Side-chain replacements in a minibinder for a streptococcal MarR regulator

The target was a DNA-binding transcriptional regulator of the MarR family from Streptococcus gallolyticus.

Target sequence: MHNNIQEYLDTHLVFSIKKLDRALDKFMEKYFQKLGLTPSYAIILTILNKENGKIQKDIAELLCITPPTLTRLIEKLTYKGYVQIISEGRTKRIYLTDKAREIMPEIQKAFHESKQHLEKLIKNDNTNNLVVELNKITKNIH

Starting binder sequence: EEEEEEDSKEAQRIFYRAVRAMKRALRRGDLRALRRAYRQGMRLLRRQGARRKMRILRSEFRHYLRKLRRRQQ

The two are predicted to dock like this:
């Protein structure tokens, strides 16, 4: 049994999801490497492209990441010239720059291509069911 | 950091008023109102010395202008 530790871990939902999450991170990184972006940077810029001037706290909640993690990402994006911050007391609103808007078509292309590739790897009808079940689990955990 | 300390509440009020007016103009499809709101906002922000807010307002104007023209063509 101990010689099959991998089989044991693969029967547990939590470890299987973490393994998948890490594999998906590596998969997505390949699509953004040429742009000099991580998937995390790219999704933040995409959120702001849909709704510019969002509060930093709200972005962290949408991405299910901690405030310190998002603060670090925003600092990097600011340094790269992709976003600017307006402070309103303790509230920070994040705005895209023209540089970010210029690269947005390439970001959108990378997301589109990665989605197509991933759908071919998974193959088919079960993708929609998997997404539904994952979202149900997330909602029930609170 | 030094630029954030120089921003006044008046500059903030001018900026958000301008953004709201530009958003309203975009929703109505009113190009002349969009340009008017932008020019008025930039003039007032310039008097405040609010360079960062001017850069952001210009970026917002260019974006809304592109969106409005795509809808009309």
């Amino acid at each position: 049994m101990h010689n099959n530790i991998q089989e044991y871990l693969d029967t547990h939902l939590v470890f299987s999801i973490k393994k998948l999450d890490r594999a998906l991170d590596k998969f997505m990184e390949k699509y953004f490497q040429k742009l000099g972006l991580t998937p995390s940077y790219a999704i933040i810029l995409t959120i702001l492209n849909k709704e510019n001037g969002k509060i930093q706290k709200d972005i962290a909640e949408l991405l299910c990441i901690t405030p310190p993690t998002l603060t670090r990402l925003i600092e990097k994006l600011t340094y790269k010239g992709y976003v600017q911050i307006i402070s309103e007391g303790r509230t920070k609103r994040i705005y895209l720059t023209d540089k970010a808007r210029e690269i947005m078509p390439e970001i959108q292309k990378a997301f589109h291509e990665s989605k197509q590739h991933l759908e071919k790897l998974i193959k088919n009808d079960n993708t929609n069911n998997l997404v539904v079940e994952l979202n149900k689990i997330t909602k029930n955990i609170h | 950091e030094e630029e954030e300390e120089e921003d006044s509440k008046e500059a903030q009020r001018i900026f958000y008023r301008a953004v709201r007016a530009m958003k309203r103009a975009l929703r109505r499809g009113d190009l002349r109102a969009l340009r008017r709101a932008y020019r008025q906002g930039m003039r007032l922000l310039r008097r405040q010395g609010a360079r960062r807010k001017m850069r952001i307002l210009r970026s917002e104007f260019r974006h809304y202008l592109r969106k409005l023209r795509r809808r009309q063509q």

All structures and binding effects described here were predicted by computation, and none was measured in a laboratory.

The first trial changed the binder's arginine 52 to phenylalanine, arginine 55 to lysine and isoleucine 56 to valine, and it ranked lower than the starting design. In the binder's third helix, Arg52 had hydrogen-bonded to the backbone of target Ile85, Arg55 had grazed Gln84, and Ile56 had packed against Gln84, Ile86 and Tyr95. Phenylalanine cannot donate that bond, but with no reliable model of the new complex, the cause remained uncertain.

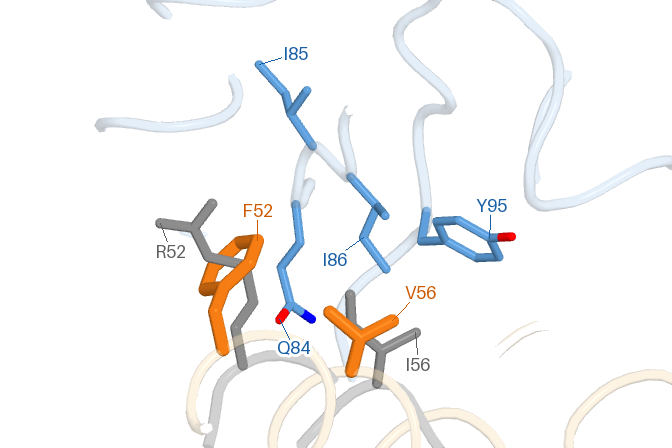
Isoleucine 56 to valine and arginine 52 to phenylalanine near target Gln84, Ile85, Ile86 and Tyr95, with old side chains gray, new ones orange and target residues blue. Only one of the repeated predictions is pictured each time, with dashes for its possible hydrogen bonds; only those that persist from model to model count as bonds in the text.

Changing glutamate 4 to aspartate and glutamate 60 to arginine was predicted to be strongly deleterious. Glu4, in a loop, had only brushed target Ser87, whereas Glu60, in the third helix, had hydrogen-bonded to target Asn52 and formed a salt bridge with Arg101. The variant could not be placed reliably, perhaps because a positive charge would now face Arg101.

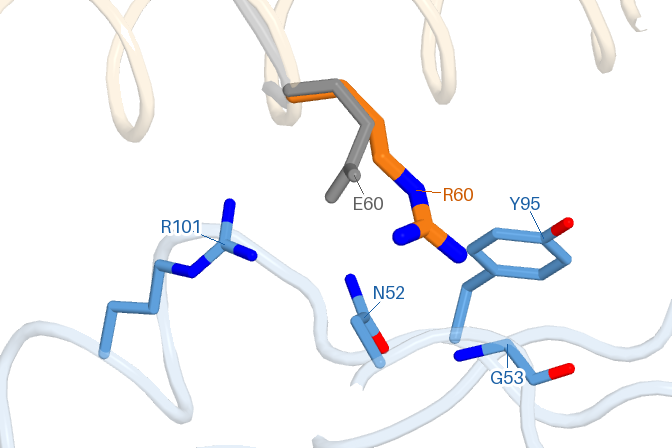
Glutamate 60 to arginine, overlaid on the earlier pose, with target Asn52, Gly53, Tyr95 and Arg101.

Replacing phenylalanine 15 with methionine gave a much poorer predicted binder. From the first helix, Phe15 had packed against Ile86 and Tyr95 on the target's strands. Methionine is also hydrophobic, but it is flexible and lacks a flat ring, which may explain why no dependable pose emerged.

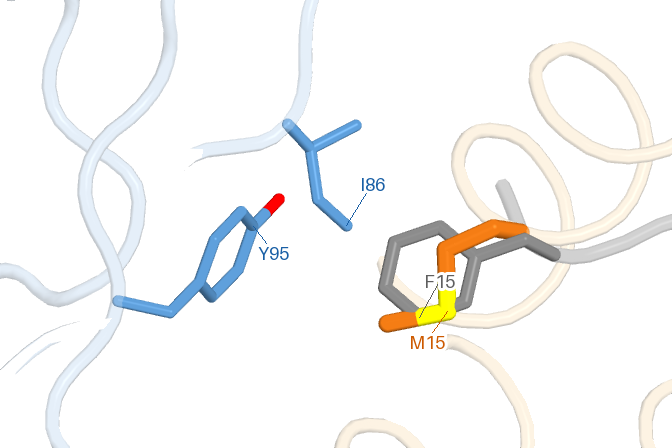
Phenylalanine 15 to methionine beside target Ile86 and Tyr95.

The next trial combined glutamate 4 to glutamine, phenylalanine 15 to asparagine and isoleucine 56 to leucine. It ranked far lower, and its position on the target was uncertain. Small, polar asparagine seemed ill suited to covering target Ile86 and Tyr95, although leucine also reshaped a side chain that had rested on both.

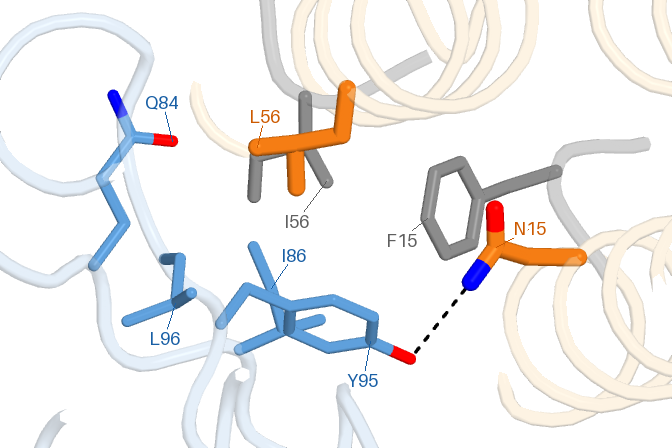
Isoleucine 56 to leucine and phenylalanine 15 to asparagine, with target Gln84, Ile86, Tyr95 and Leu96.

Arginine 52 to histidine, together with serine 59 to arginine, was predicted to be highly deleterious. Histidine might not reach the backbone of target Ile85. Ser59, in the third helix, had hydrogen-bonded to target Asp98, and arginine would bring bulk and positive charge near Arg101. No trustworthy complex was available to test either idea.

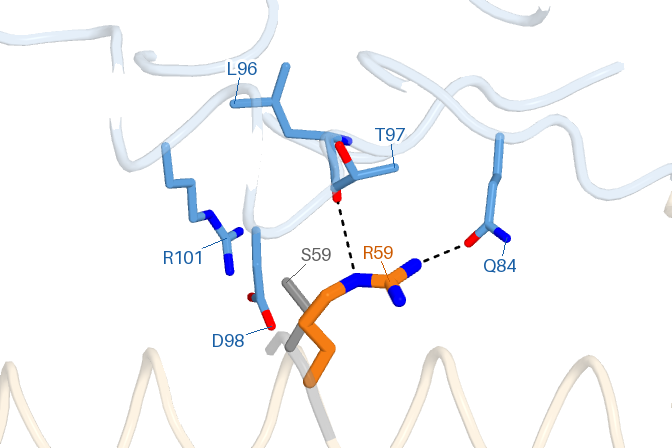
Serine 59 to arginine among target Gln84, Leu96, Thr97, Asp98 and Arg101.

With tyrosine 16 changed to glutamine and arginine 62 to phenylalanine, the design ranked much lower. Tyr16, in the first helix, had packed against and hydrogen-bonded to target Glu88, while Arg62, in the third, had formed a salt bridge with Asp98. The binding mode became unclear, and removing either the ring or the charge could have been responsible.

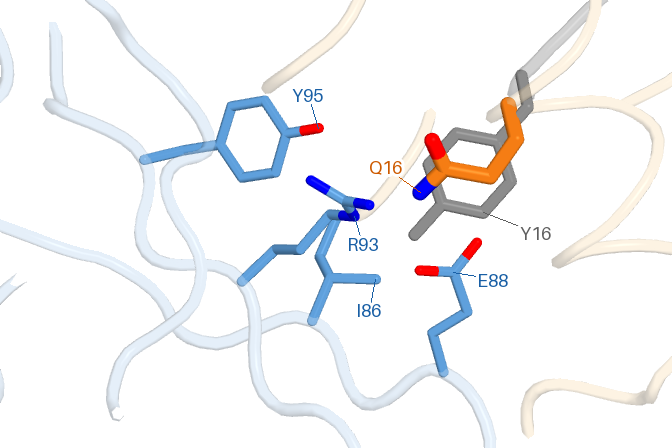
Tyrosine 16 to glutamine near target Ile86, Glu88, Arg93 and Tyr95.

Serine 59 to alanine was predicted to be about neutral, and the starting design remained the best so far. Alanine gave up the hydrogen bond to target Asp98 and made only light contact with Leu96, Asp98 and Arg101. That bond apparently contributed little in this setting.

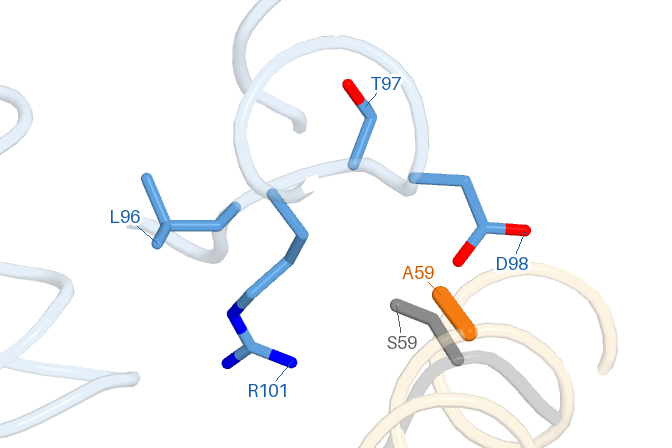
Serine 59 to alanine beside target Leu96, Thr97, Asp98 and Arg101.

A variant carrying only glutamate 60 to isoleucine ranked far lower and had no well-defined pose. A hydrocarbon side chain can neither hydrogen-bond to target Asn52 nor pair with Arg101. The result suggested that these polar contacts mattered, since no repelling charge had been introduced.

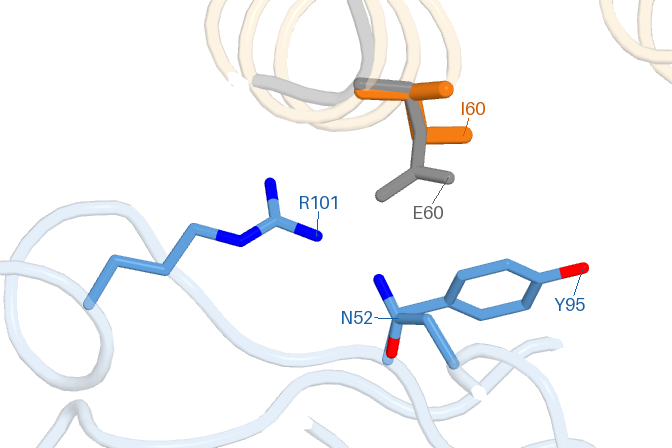
Glutamate 60 to isoleucine, superposed on the earlier pose, with target Asn52, Tyr95 and Arg101.

Pairing phenylalanine 15 to valine with glutamate 60 to threonine produced a far poorer predicted binder, with no credible placement. Valine offers less surface to target Ile86 and Tyr95, and threonine, though polar, is too short and uncharged to mimic glutamate opposite Arg101. Their effects could not be separated.

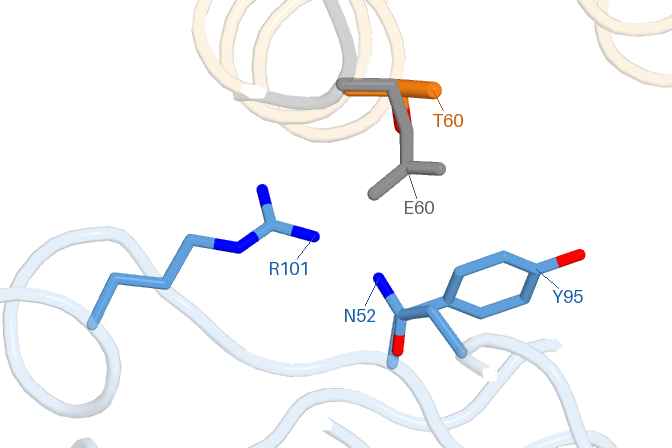
Glutamate 60 to threonine, laid over the earlier pose, with target Asn52, Tyr95 and Arg101.

Lysine 53 to isoleucine and glutamate 60 to tryptophan were jointly predicted to be very deleterious. Lys53, in the third helix, had packed against target Ile86. The new complex was too uncertain to interpret, but losing the carboxylate that faced target Arg101 was again a plausible cause.

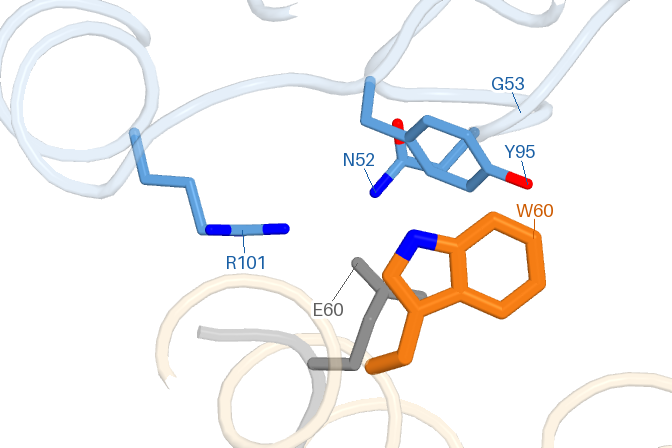
Glutamate 60 to tryptophan near target Asn52, Gly53, Tyr95 and Arg101.

On its own, phenylalanine 15 to isoleucine ranked much lower and left the binding mode unresolved. As with methionine, hydrophobicity was not enough, which suggested that target Ile86 and Tyr95 favored the size and shape of a ring.

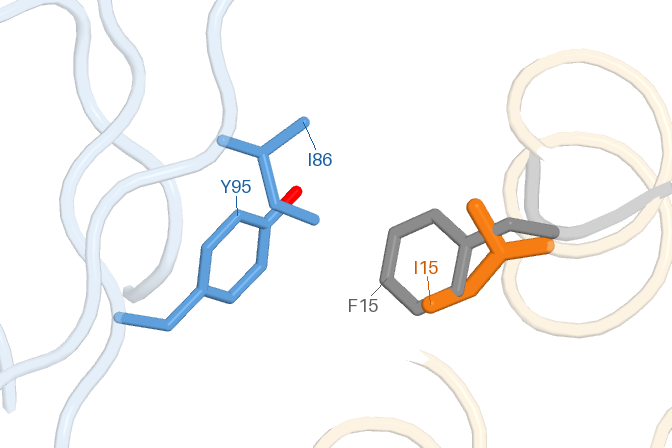
Phenylalanine 15 to isoleucine, set on the earlier pose, with target Ile86 and Tyr95.

Tyrosine 16 to phenylalanine, combined with isoleucine 56 to valine, was predicted to be beneficial, and the variant became the best design so far. Phe16 lost the hydrogen bond to target Glu88 but packed against Ile86, Glu88, Arg93 and Tyr95, while Val56 kept isoleucine's partners. The binder's Gln12 moved its hydrogen bond from the backbone of target Ser87 to that of Gly89 and packed on Ser87. Binder Glu60 gained contact with Tyr95, and Arg52 lost its bond to Ile85. The ring may have settled more fully without its hydroxyl, though neither replacement was tested alone.

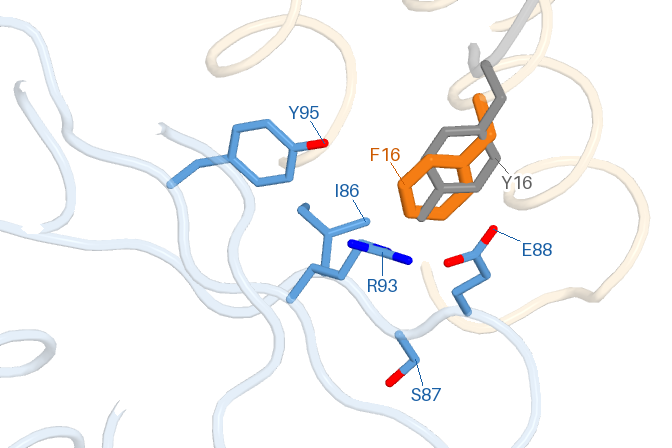
Tyrosine 16 to phenylalanine with target Ile86, Ser87, Glu88, Arg93 and Tyr95.

Made on that design, phenylalanine 16 to isoleucine, glutamate 60 to tyrosine and histidine 63 to glutamine ranked far lower. His63, in the third helix, had packed against and hydrogen-bonded to target Arg101. Both it and the salt-bridging Glu60 were now gone, as was the ring at binder position 16. Any of these losses might explain the lack of a reliable pose.

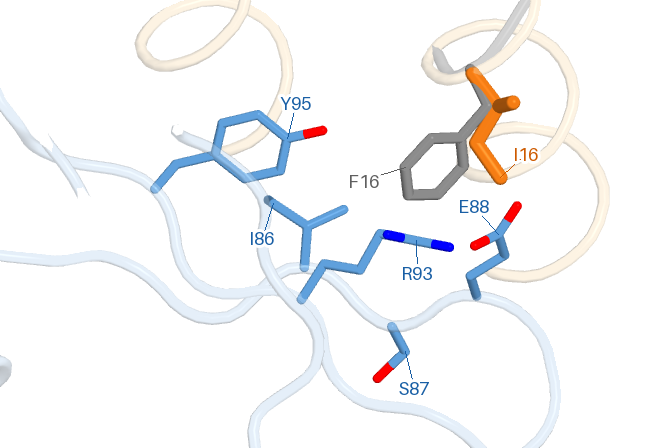
Phenylalanine 16 to isoleucine, overlaid on the earlier pose, with target Ile86, Ser87, Glu88, Arg93 and Tyr95.

Arginine 62 to histidine with histidine 63 to glutamine yielded a poorer predicted binder. His62 made no lasting target contact, so the salt bridge to Asp98 disappeared, and Gln63 packed on Arg101 without hydrogen-bonding to it. Binder Gln12 also lost its bond to target Gly89. A new salt bridge from binder Arg20 to target Glu88 apparently did not compensate.

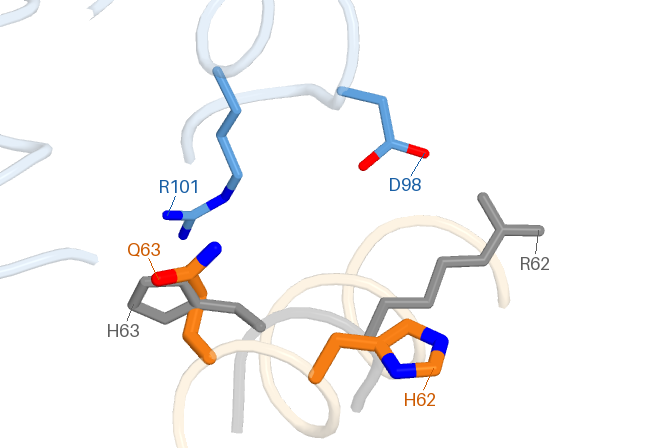
Histidine 63 to glutamine and arginine 62 to histidine, with target Asp98 and Arg101.

The replacement of lysine 53 with glutamine ranked higher and was carried forward. Gln53 packed against target Ile86 as lysine had, and binder Phe16 lost its contact with Tyr95, so the contacts did not explain the gain. A neutral side chain may have been easier to accommodate beside hydrophobic Ile86.

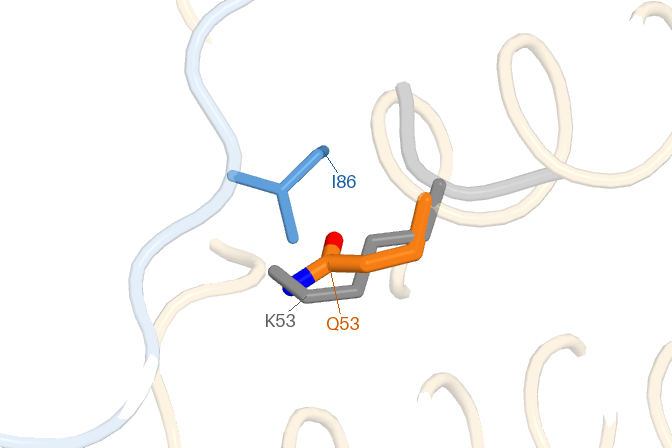
Lysine 53 to glutamine beside target Ile86.

Glutamate 1 to valine, phenylalanine 15 to glutamine and valine 56 to threonine together gave a much poorer predicted binder than the best design so far. Glu1, in a loop, had made no steady target contact. The other replacements put polar groups where nonpolar side chains had covered target Ile86 and Tyr95, a likely reason that no convincing complex was found.

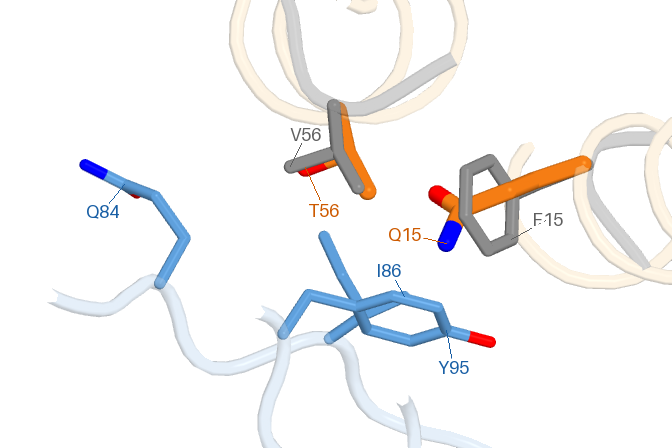
Valine 56 to threonine and phenylalanine 15 to glutamine, superposed on the earlier pose, with target Gln84, Ile86 and Tyr95.

Serine 8 to glutamate was predicted to be strongly deleterious. Neither side chain at this loop position touched the target steadily, yet binder Gln12 lost its hydrogen bond to target Gly89, and Gln53 its packing on Ile86. The effect was presumably indirect, perhaps through a disturbed start to the first helix.

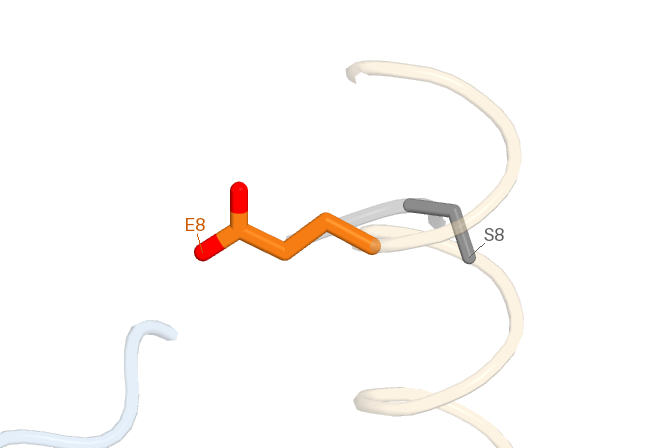
Serine 8 to glutamate, with no target residue near enough to draw.

Changing valine 19 to leucine, arginine 55 to isoleucine and leucine 68 to isoleucine gave a better predicted binder, and all three replacements were kept. In the first helix, Leu19 packed against target Tyr95, which valine had only grazed. Ile55 turned a glancing contact with Gln84 into packing on Gln84 and Thr97, while position 68, also in the third helix, still lacked steady contact. Binder Asp7 gained packing and a backbone hydrogen bond at target Ser87, and Ser59 packed on Thr97, although Arg52 stopped packing on Ile86 and Glu60 on Tyr95. Fuller nonpolar coverage probably helped, but no single replacement could be credited.

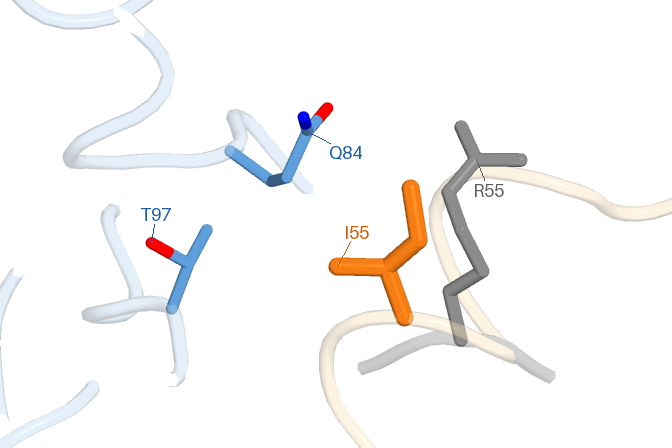
Arginine 55 to isoleucine with target Gln84 and Thr97.

This was the best design overall, ranking far higher than the start, with a confidently modelled interface. It carried Phe16, Leu19, Gln53, Ile55, Val56 and Ile68.

Final binder sequence: EEEEEEDSKEAQRIFFRALRAMKRALRRGDLRALRRAYRQGMRLLRRQGARRQMIVLRSEFRHYLRKIRRRQQ

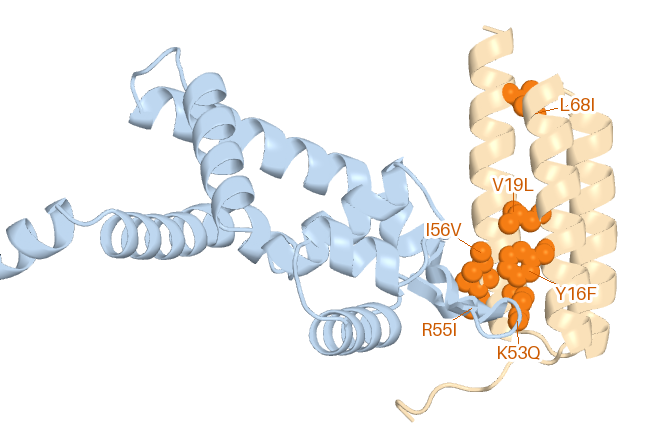
The final complex, with the target pale blue, the binder pale orange and side chains differing from the start as orange spheres.

The predictions favored a nonpolar core over the target's strands around Gln84, Ile86 and Tyr95. Phenylalanine at binder position 15 was central, with even methionine and isoleucine poor substitutes. Phe16, Leu19, Ile55 and Val56 extended this core, though their benefits were seen only in combinations, and glutamine was preferred to lysine at position 53.

Beside the core, the predictions favored complementary polar groups: binder Glu60 for target Asn52 and Arg101 and, on less direct evidence, Arg62 for Asp98 and His63 for Arg101. Binder Asp7 and Gln12 bonded to the target's backbone at Ser87 and Gly89, and position 59 accepted small side chains, serine or alanine. The changes to avoid, by these predictions, were removing the ring at position 15 or the negative charge at 60, making the core polar, and placing glutamate at position 8, which mattered despite having no steady contact with the target.